# Designing a minibinder for a helical surface of a rubrerythrin-domain protein

How can a small protein grip a surface where hydrophobic side chains lie among charged ones? It has to cover leucines while leaving the neighbouring arginine, lysine and glutamate residues with either water or a polar partner. That is the problem posed by this site on a rubrerythrin diiron-binding domain-containing protein from Geoalkalibacter.

Target sequence: MQEFFDICSEIESTMCLIYRRMAHAVRGNEKLQELMLQLAKDEADHANQVRYARVLPQSESFAGVKIGKSRLELLLLKAQSLLRDLENDPPTEKHALLKAIELEEEFIGVHVGTAVEFKDEKLKERFSMLARDDEKHVGTLRAYFNAFYSPVT

Starting binder, 65 residues: MSEFREAYNLAVARGIDPEVALDVTSKILSGEISVNVMDLTDEEVDDFLSIKAAVDEAVRRKRAQ

Predicted structure:
Amino acid sequence: MQEFFDICSEIESTMCLIYRRMAHAVRGNEKLQELMLQLAKDEADHANQVRYARVLPQSESFAGVKIGKSRLELLLLKAQSLLRDLENDPPTEKHALLKAIELEEEFIGVHVGTAVEFKDEKLKERFSMLARDDEKHVGTLRAYFNAFYSPVT
Amino acid sequence: MSEFREAYNLAVARGIDPEVALDVTSKILSGEISVNVMDLTDEEVDDFLSIKAAVDEAVRRKRAQ
């Protein structure tokens, strides 16, 4: 369980760095930059909340996980690859939005609130709220993309 | 020898199926890993991670030359 949470928090922290890099790349667009910085802040907060789960009594708090840690390692790899690409080759706004949406949607499938079986209903609800926040991230990014980059028809 | 060829050869030498090694090596080097991790089997995930290690080694060897 602790290794699972360590990988999850590292994914959240990597997403924070990704959003900070995107915010820098789009600094000429104040509205989009503010959105990206808010998403970065949210991911940092989520990483800290997952670190809280790591210090809980594991056998008393959690029944198990629905996915193997290797899938999380592969997702972390994908996130780190994206971060490296952003550092080497700053994206356009459209490319940044598309990559962020792709990564966020994939993360929902492996999120702690989705993949962990909780023994405590309060813990289950807390981490389900974090999963819903990531769904809001996707919704916000897609709304922005549709308003500015989707064809009218 | 290109990074792609070096990584592919390392992956095959490590026992990975040549067709899988070809496909996954190209995805990792291009940075276009679009497949959703939940759509992969456990064996496919393990193959991806193993080939990534081979790619990292190949890149490391080329940059040291």

All structures and outcomes here are computed, and none is confirmed by experiment.

At the start, a binder loop runs past target Arg71, Lys78 and Glu106, while the binder's third helix lies against target Ser70, Leu74 and Leu77. Every residue numbered above 65 belongs to the target, and all others mentioned belong to the binder. Each step changes the incumbent, the best design so far, and is judged against it.

## The loop and the third helix

Step 1 is Asp42Thr, and the computed binding call is a loss. Asp42, in the third helix, forms a salt bridge with target Arg71, and the variant has no reliable placement on the target. Threonine can hydrogen bond but is uncharged, so the missing charge pair is a likely cause. The starting design stays.

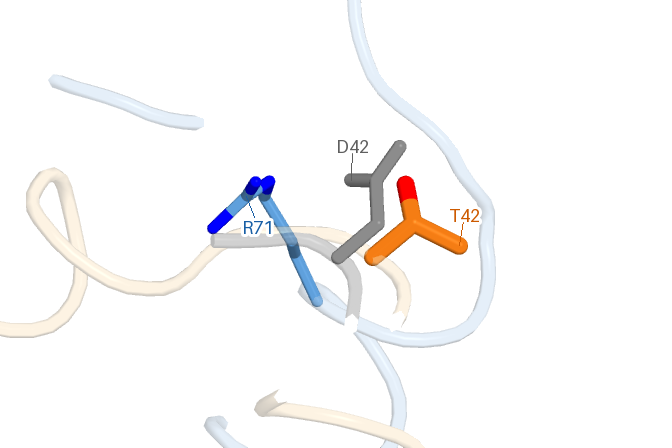
Asp42Thr is overlaid on the earlier pose, with the old side chain gray, the new one orange and target Arg71 blue. Each close-up shows one of several predicted models, with close polar atoms joined by dashes; the text goes by what most predictions agree on, which may be fewer bonds.

Step 2 combines Met38Gln, Leu40Asp, Phe48Tyr and Leu49Phe, a variant predicted to bind less strongly. In the incumbent, Met38 rests against target Ile67 and Val110, the Leu40 backbone hydrogen bonds to Arg71, and Phe48 and Leu49 both cover Leu74. The variant's position is uncertain. Added polarity or bulk may disturb this largely hydrophobic packing, but no single change can be blamed.

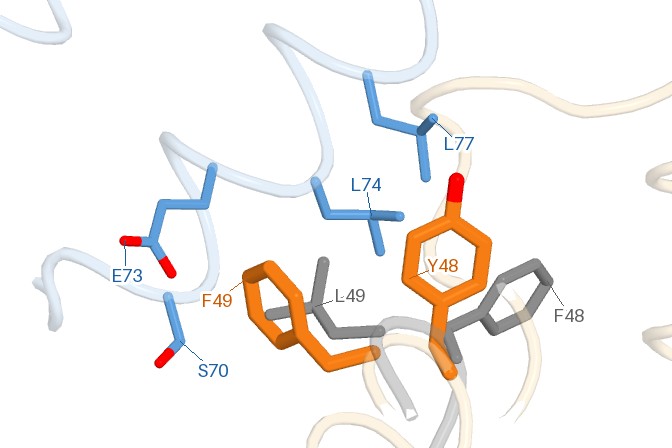
Leu49Phe and Phe48Tyr are overlaid on the earlier pose beside target Ser70, Glu73, Leu74 and Leu77.

If Val20Asp and Met38Leu are introduced, as in step 3, binding is expected to stay about the same. Position 20, in the second helix, has no lasting target contact either way. Leu38 trades methionine's partners for target Glu106 and Gly109. Elsewhere, Gly31 and Ile33 pick up contacts with target Ser81, while Ile33 loses its backbone hydrogen bond to Lys78. These shifts may cancel out, and neither change is kept.

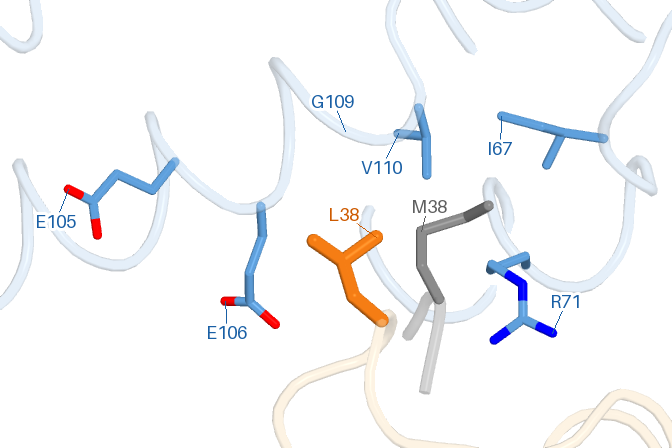
Met38Leu is shown among target Ile67, Glu106, Gly109 and Val110.

Following Gly31Ser and Leu40Pro in step 4, predicted binding is reduced. In the incumbent's loop, Gly31 only grazes target Ser81 and Asp85, whereas Leu40 bonds to Arg71 through its backbone. No dependable complex emerges for the variant. Both removing glycine and adding proline restrict the backbone, so either could distort the loop.

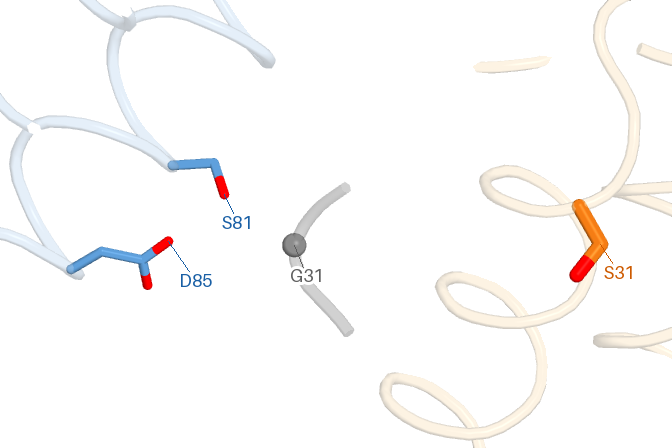
Gly31Ser is overlaid on the earlier pose near target Ser81 and Asp85.

For step 5, with Gly31Lys, Asn36Ser, Met38Gln and Asp42Asn, the prediction is a loss of binding. Asn36 had rested against target Glu106, Met38 against Ile67 and Val110, and Asp42 had paired with Arg71. The new contacts cannot be assigned. Asparagine keeps aspartate's shape without its charge, which echoes step 1, although the other changes may contribute.

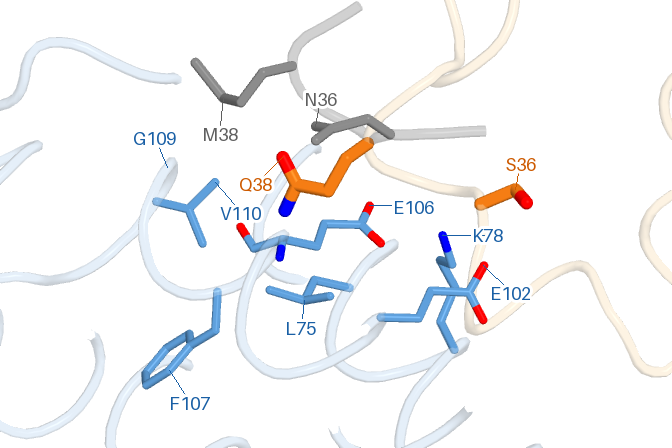
Met38Gln and Asn36Ser are overlaid on the earlier pose near target Lys78, Glu106 and Val110.

## The Leu74 face and the supporting helices

Step 6 brings Glu6Gln, Val20Asp, Val35Ile and Val45Gly, and this variant is predicted to bind more strongly. Positions 6 and 20 make no steady target contact, and Ile35 keeps valine's backbone hydrogen bond to target Lys78. Val45 had pressed against Ser70, Arg71 and Leu74, while Gly45 merely brushes the first two.

Meanwhile, Leu29 gains packing against target Leu77 and Lys78, and Asp42 gains a hydrogen bond to the Gly68 backbone. Ile33 lets go of Lys78, and Val37 loses its backbone bond to Arg71. Removing the side chain at 45 may let the binder settle differently, though that change is not isolated. All four pass into the new incumbent.

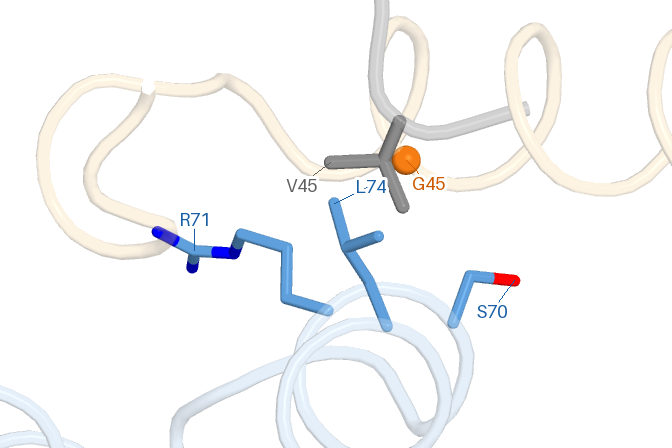
Val45Gly is shown facing target Ser70, Arg71 and Leu74.

If Leu10Glu is introduced, as in step 7, binding is expected to improve. Neither residue at this first-helix position holds a target contact, so the contacts do not explain the gain. An effect on the binder's own fold or overall charge is possible. Glu10 is carried forward.

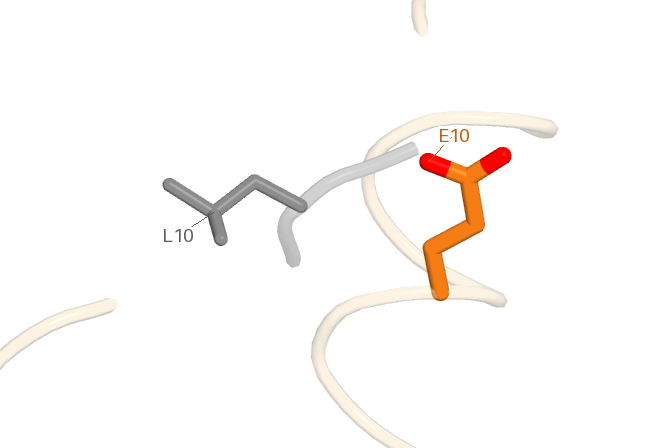
Leu10Glu is shown with the old binder laid onto the new pose and no target residue near enough to draw.

## Around target Arg71

Following Asp42His in step 8, modelled binding is greatly reduced. The incumbent's aspartate now engages both target Arg71 and the Gly68 backbone, and the histidine variant finds no convincing position. Histidine is larger and mostly neutral, so it probably cannot replace a compact carboxylate in these roles. Asp42 stays.

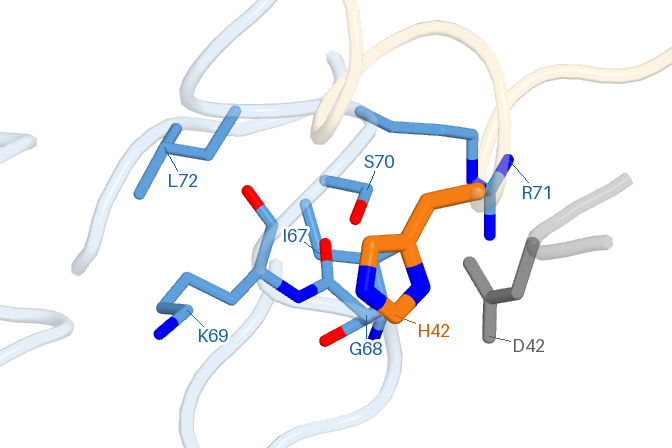
Asp42His is overlaid on the earlier pose beside target Gly68, Ser70 and Arg71.

For Thr41Ser, step 9, the computed call is essentially no change in binding. Both residues at this loop position only skim target Arg71, suggesting that threonine's extra methyl group contributes little. A backbone hydrogen bond from binder Ser30 to target Lys99 disappears without evident cost. The incumbent keeps Thr41.

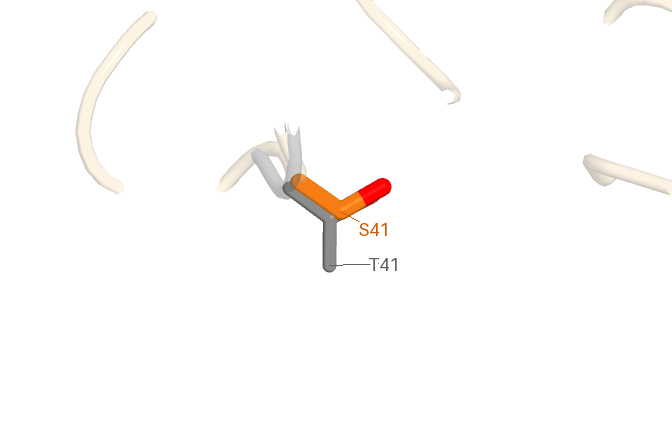
Thr41Ser is shown with no target residue close enough to draw.

## The helices behind the interface

The step 10 variant, with Ser2Thr and Thr25Ile, is predicted to bind more strongly. Position 2 lies near the amino terminus and position 25 in the second helix, and neither has a lasting target contact before or after. Isoleucine generally suits a helix better than threonine, but the contacts give no explanation and the credit cannot be divided. Both changes join the incumbent.

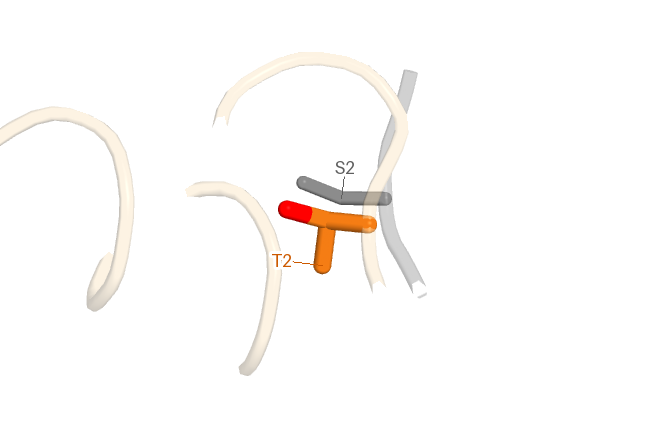
Ser2Thr is shown with no target residue within drawing range.

If Glu44Asp is introduced, as in step 11, binding is expected to weaken sharply. Glu44 has no steady target partner, yet the variant cannot be placed reliably. The contacts leave this unexplained. Aspartate keeps the charge but is a poorer helix former, so it might unsettle the third helix close to Asp42. The change is dropped.

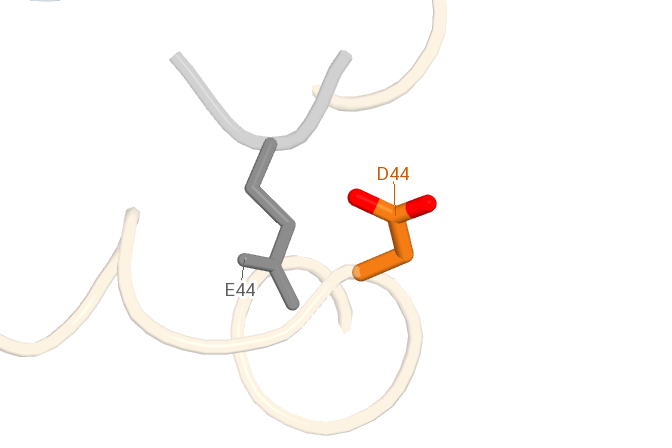
Glu44Asp is overlaid on the earlier pose, with no target residue near enough to draw.

Following Glu19Gln in step 12, predicted binding is about the same. Neither side chain at this second-helix position engages the target steadily, which may be why removing the charge matters little. The variant loses the Val37 backbone bond to target Arg71, which the incumbent has regained by now. Glu19 stays.

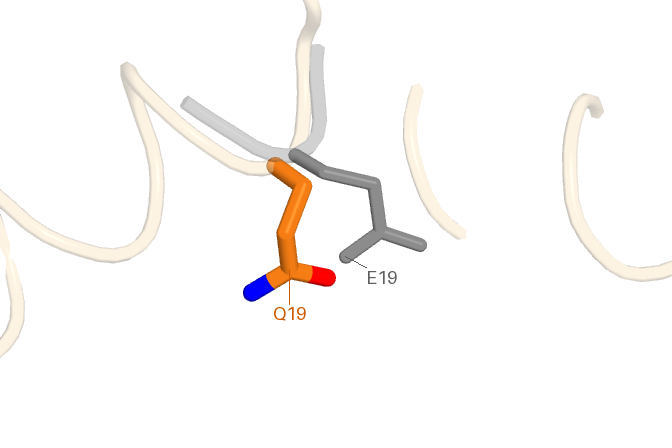
Glu19Gln is shown with no target residue close enough to appear.

## The loop between target Arg71 and Glu106

Step 13 is Leu40Glu, and the computed binding call is a large loss. Leu40 now packs against target Arg71 as well as bonding to it through the backbone. A glutamate beside an arginine might seem attractive, but no trustworthy complex results. Leucine's nonpolar bulk may be needed to support the loop or to cover the arginine's hydrocarbon stem, and the incumbent keeps it.

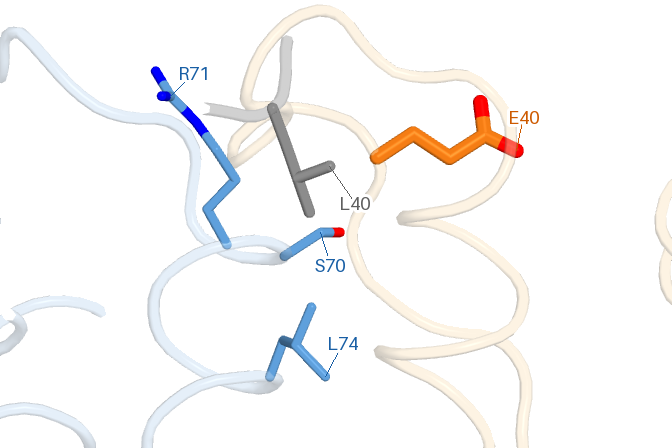
Leu40Glu is overlaid on the earlier pose beside target Ser70, Arg71 and Leu74.

Step 14 pairs Val37Tyr with Met38Ser, a variant predicted to bind far less strongly. Val37 nestles against target Leu74, Leu75 and Glu106, with backbone bonds to Arg71 and Glu106, while Met38 now lies on Ile67 and Gly109. The variant's contacts are unresolved. Tyrosine may be too large for valine's space, serine too small and polar for methionine's, or both.

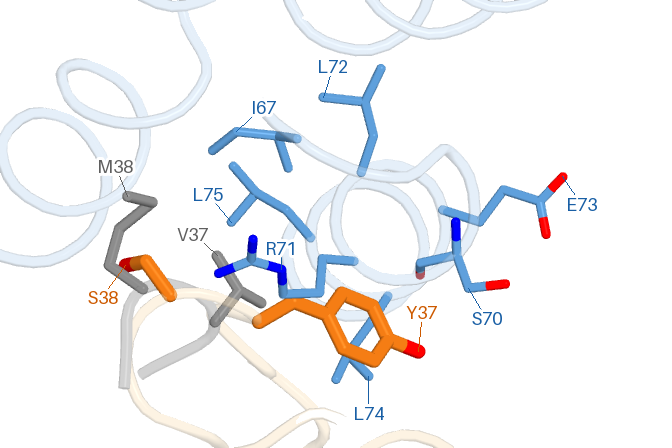
Val37Tyr and Met38Ser are overlaid on the earlier pose near target Ile67, Arg71, Leu74 and Leu75.

## The third helix along target Ser70 to Leu77

If Leu40Glu, Asp46Leu, Phe48Leu and Leu49Ala are introduced, as in step 15, binding is expected to weaken greatly. In the incumbent, Asp46 hydrogen bonds to target Ser70, Phe48 covers Leu74, and Leu49 meets Ser70 and Glu73. The variant has no settled arrangement on the target. Because Leu40Glu alone is already so costly, this says little about the three helix changes.

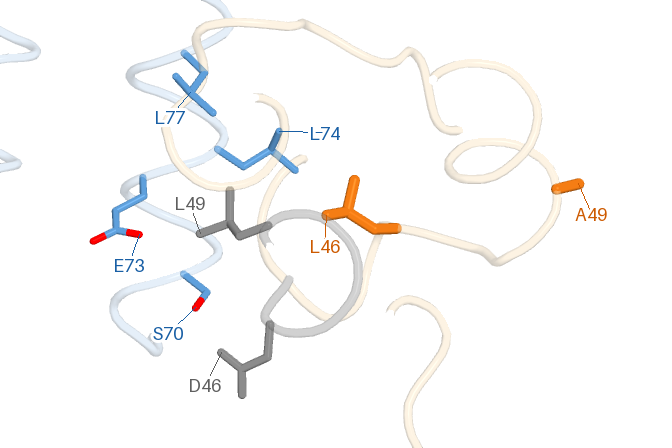
Leu49Ala and Asp46Leu are overlaid on the earlier pose beside target Ser70, Glu73, Leu74 and Leu77.

Following Asp42Gln and Phe48Leu in step 16, modelled binding is sharply reduced. Gln42 gives up the links to target Arg71 and Gly68 and only grazes Ser70. Leu48 still covers Leu74, now joined by Leu49, but the loop loosens: Val37 loses its Arg71 bond and Glu106 packing, and Met38 leaves Ile67. Steps 1 and 8 make the lost aspartate the likelier cause, without clearing Phe48Leu.

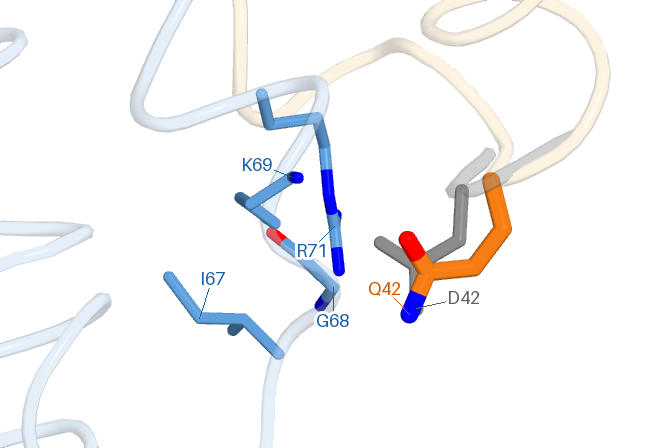
Asp42Gln is shown with target Ile67, Gly68, Lys69 and Arg71.

For Ile35Val with Leu49Phe, step 17, the prediction is a large loss of binding. The variant cannot be positioned with confidence. Valine at 35 makes the same backbone bond to target Lys78 in the starting design, so suspicion falls on a phenyl ring crowding Ser70 and Glu73. That fits step 2, although neither step isolates Leu49Phe.

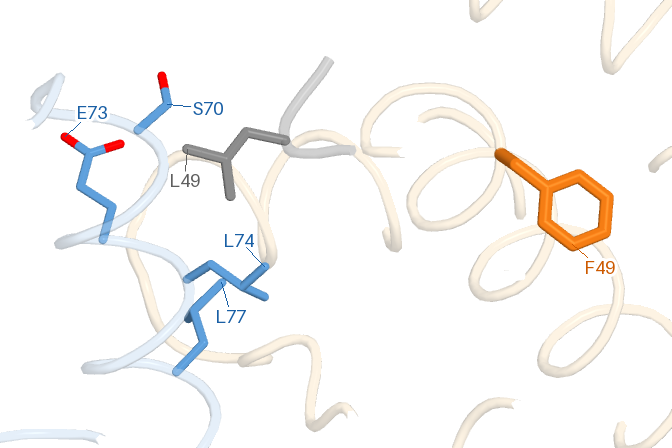
Leu49Phe is overlaid on the earlier pose against target Ser70, Glu73, Leu74 and Leu77.

Step 18 combines Asn36Asp, Val37Pro, Gly45Phe and Phe48Tyr, and the variant is predicted to bind much less strongly. With no reliable complex, several explanations remain open. Asp36 would put a negative charge beside target Glu106, and Pro37 removes the amide hydrogen from a residue that bonds through its backbone. Phe45 adds bulk close to Ser70 and Arg71, while Tyr48 adds a hydroxyl to the ring covering Leu74.

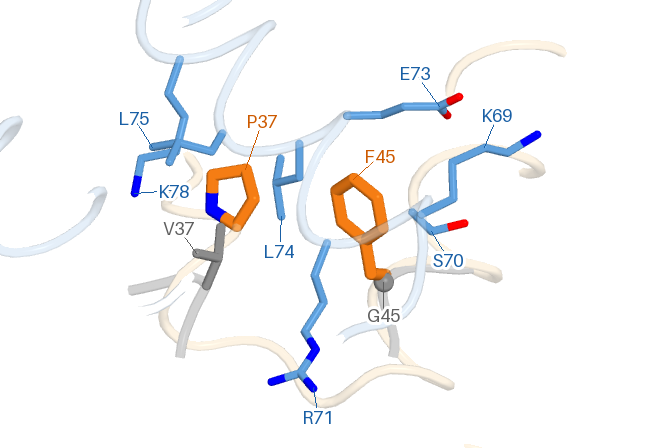
Val37Pro and Gly45Phe are overlaid on the earlier pose near target Ser70, Arg71, Leu74 and Leu75.

If Leu49Ala is introduced alone, as in step 19, binding is expected to weaken greatly. Leu49 lies against target Ser70 and Glu73, and the alanine variant has no clear placement. A methyl group probably cannot span that gap. Even polar residues offer carbon atoms to pack against, and leucine appears well sized to reach them. The incumbent stands.

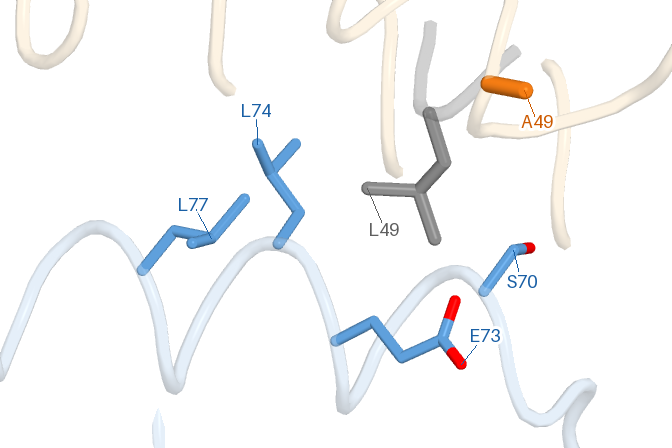
Leu49Ala is overlaid on the earlier pose facing target Ser70, Glu73, Leu74 and Leu77.

## The whole interface

The best design is the incumbent from step 10. It carries Ser2Thr, Glu6Gln, Leu10Glu, Val20Asp, Thr25Ile, Val35Ile and Val45Gly, has a confidently modelled interface, and is predicted to bind far better than the start.

Final binder: MTEFRQAYNEAVARGIDPEDALDVISKILSGEISINVMDLTDEEGDDFLSIKAAVDEAVRRKRAQ

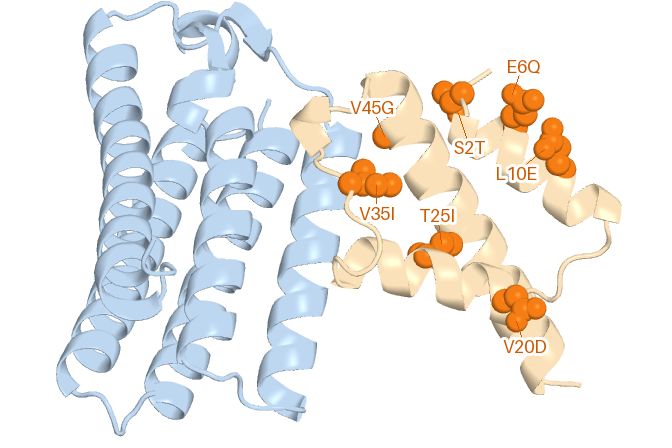
The final complex shows the target in pale blue and the binder in pale orange, with side chains that differ from the start as orange spheres.

The predictions favor a binder that surrounds target Arg71 and covers the leucines beside it. The firmest evidence, from single changes, supports aspartate at 42 for Arg71 and the Gly68 backbone, leucine at 40 against Arg71, and leucine at 49 against Ser70 and Glu73. Combined changes suggest, less firmly, a compact hydrophobic residue at 37, methionine or leucine at 38, glycine at 45 and phenylalanine at 48. Loop backbone bonds to target Arg71, Lys78 and Glu106 add to the modelled grip, along with Asp46 on Ser70, Ser30 on Lys99, and Leu29 and Lys52 on Leu77.

The predictions argue against removing the charge at 42, putting an acidic residue at 40 or shrinking 49 to alanine. More tentatively, they disfavor proline in the contact loop, polar residues at 38 and aromatic rings at 37, 45 or 49. Positions without a target partner also deserve care: the predictions favor glutamate over leucine at 10, and glutamate over aspartate at 44.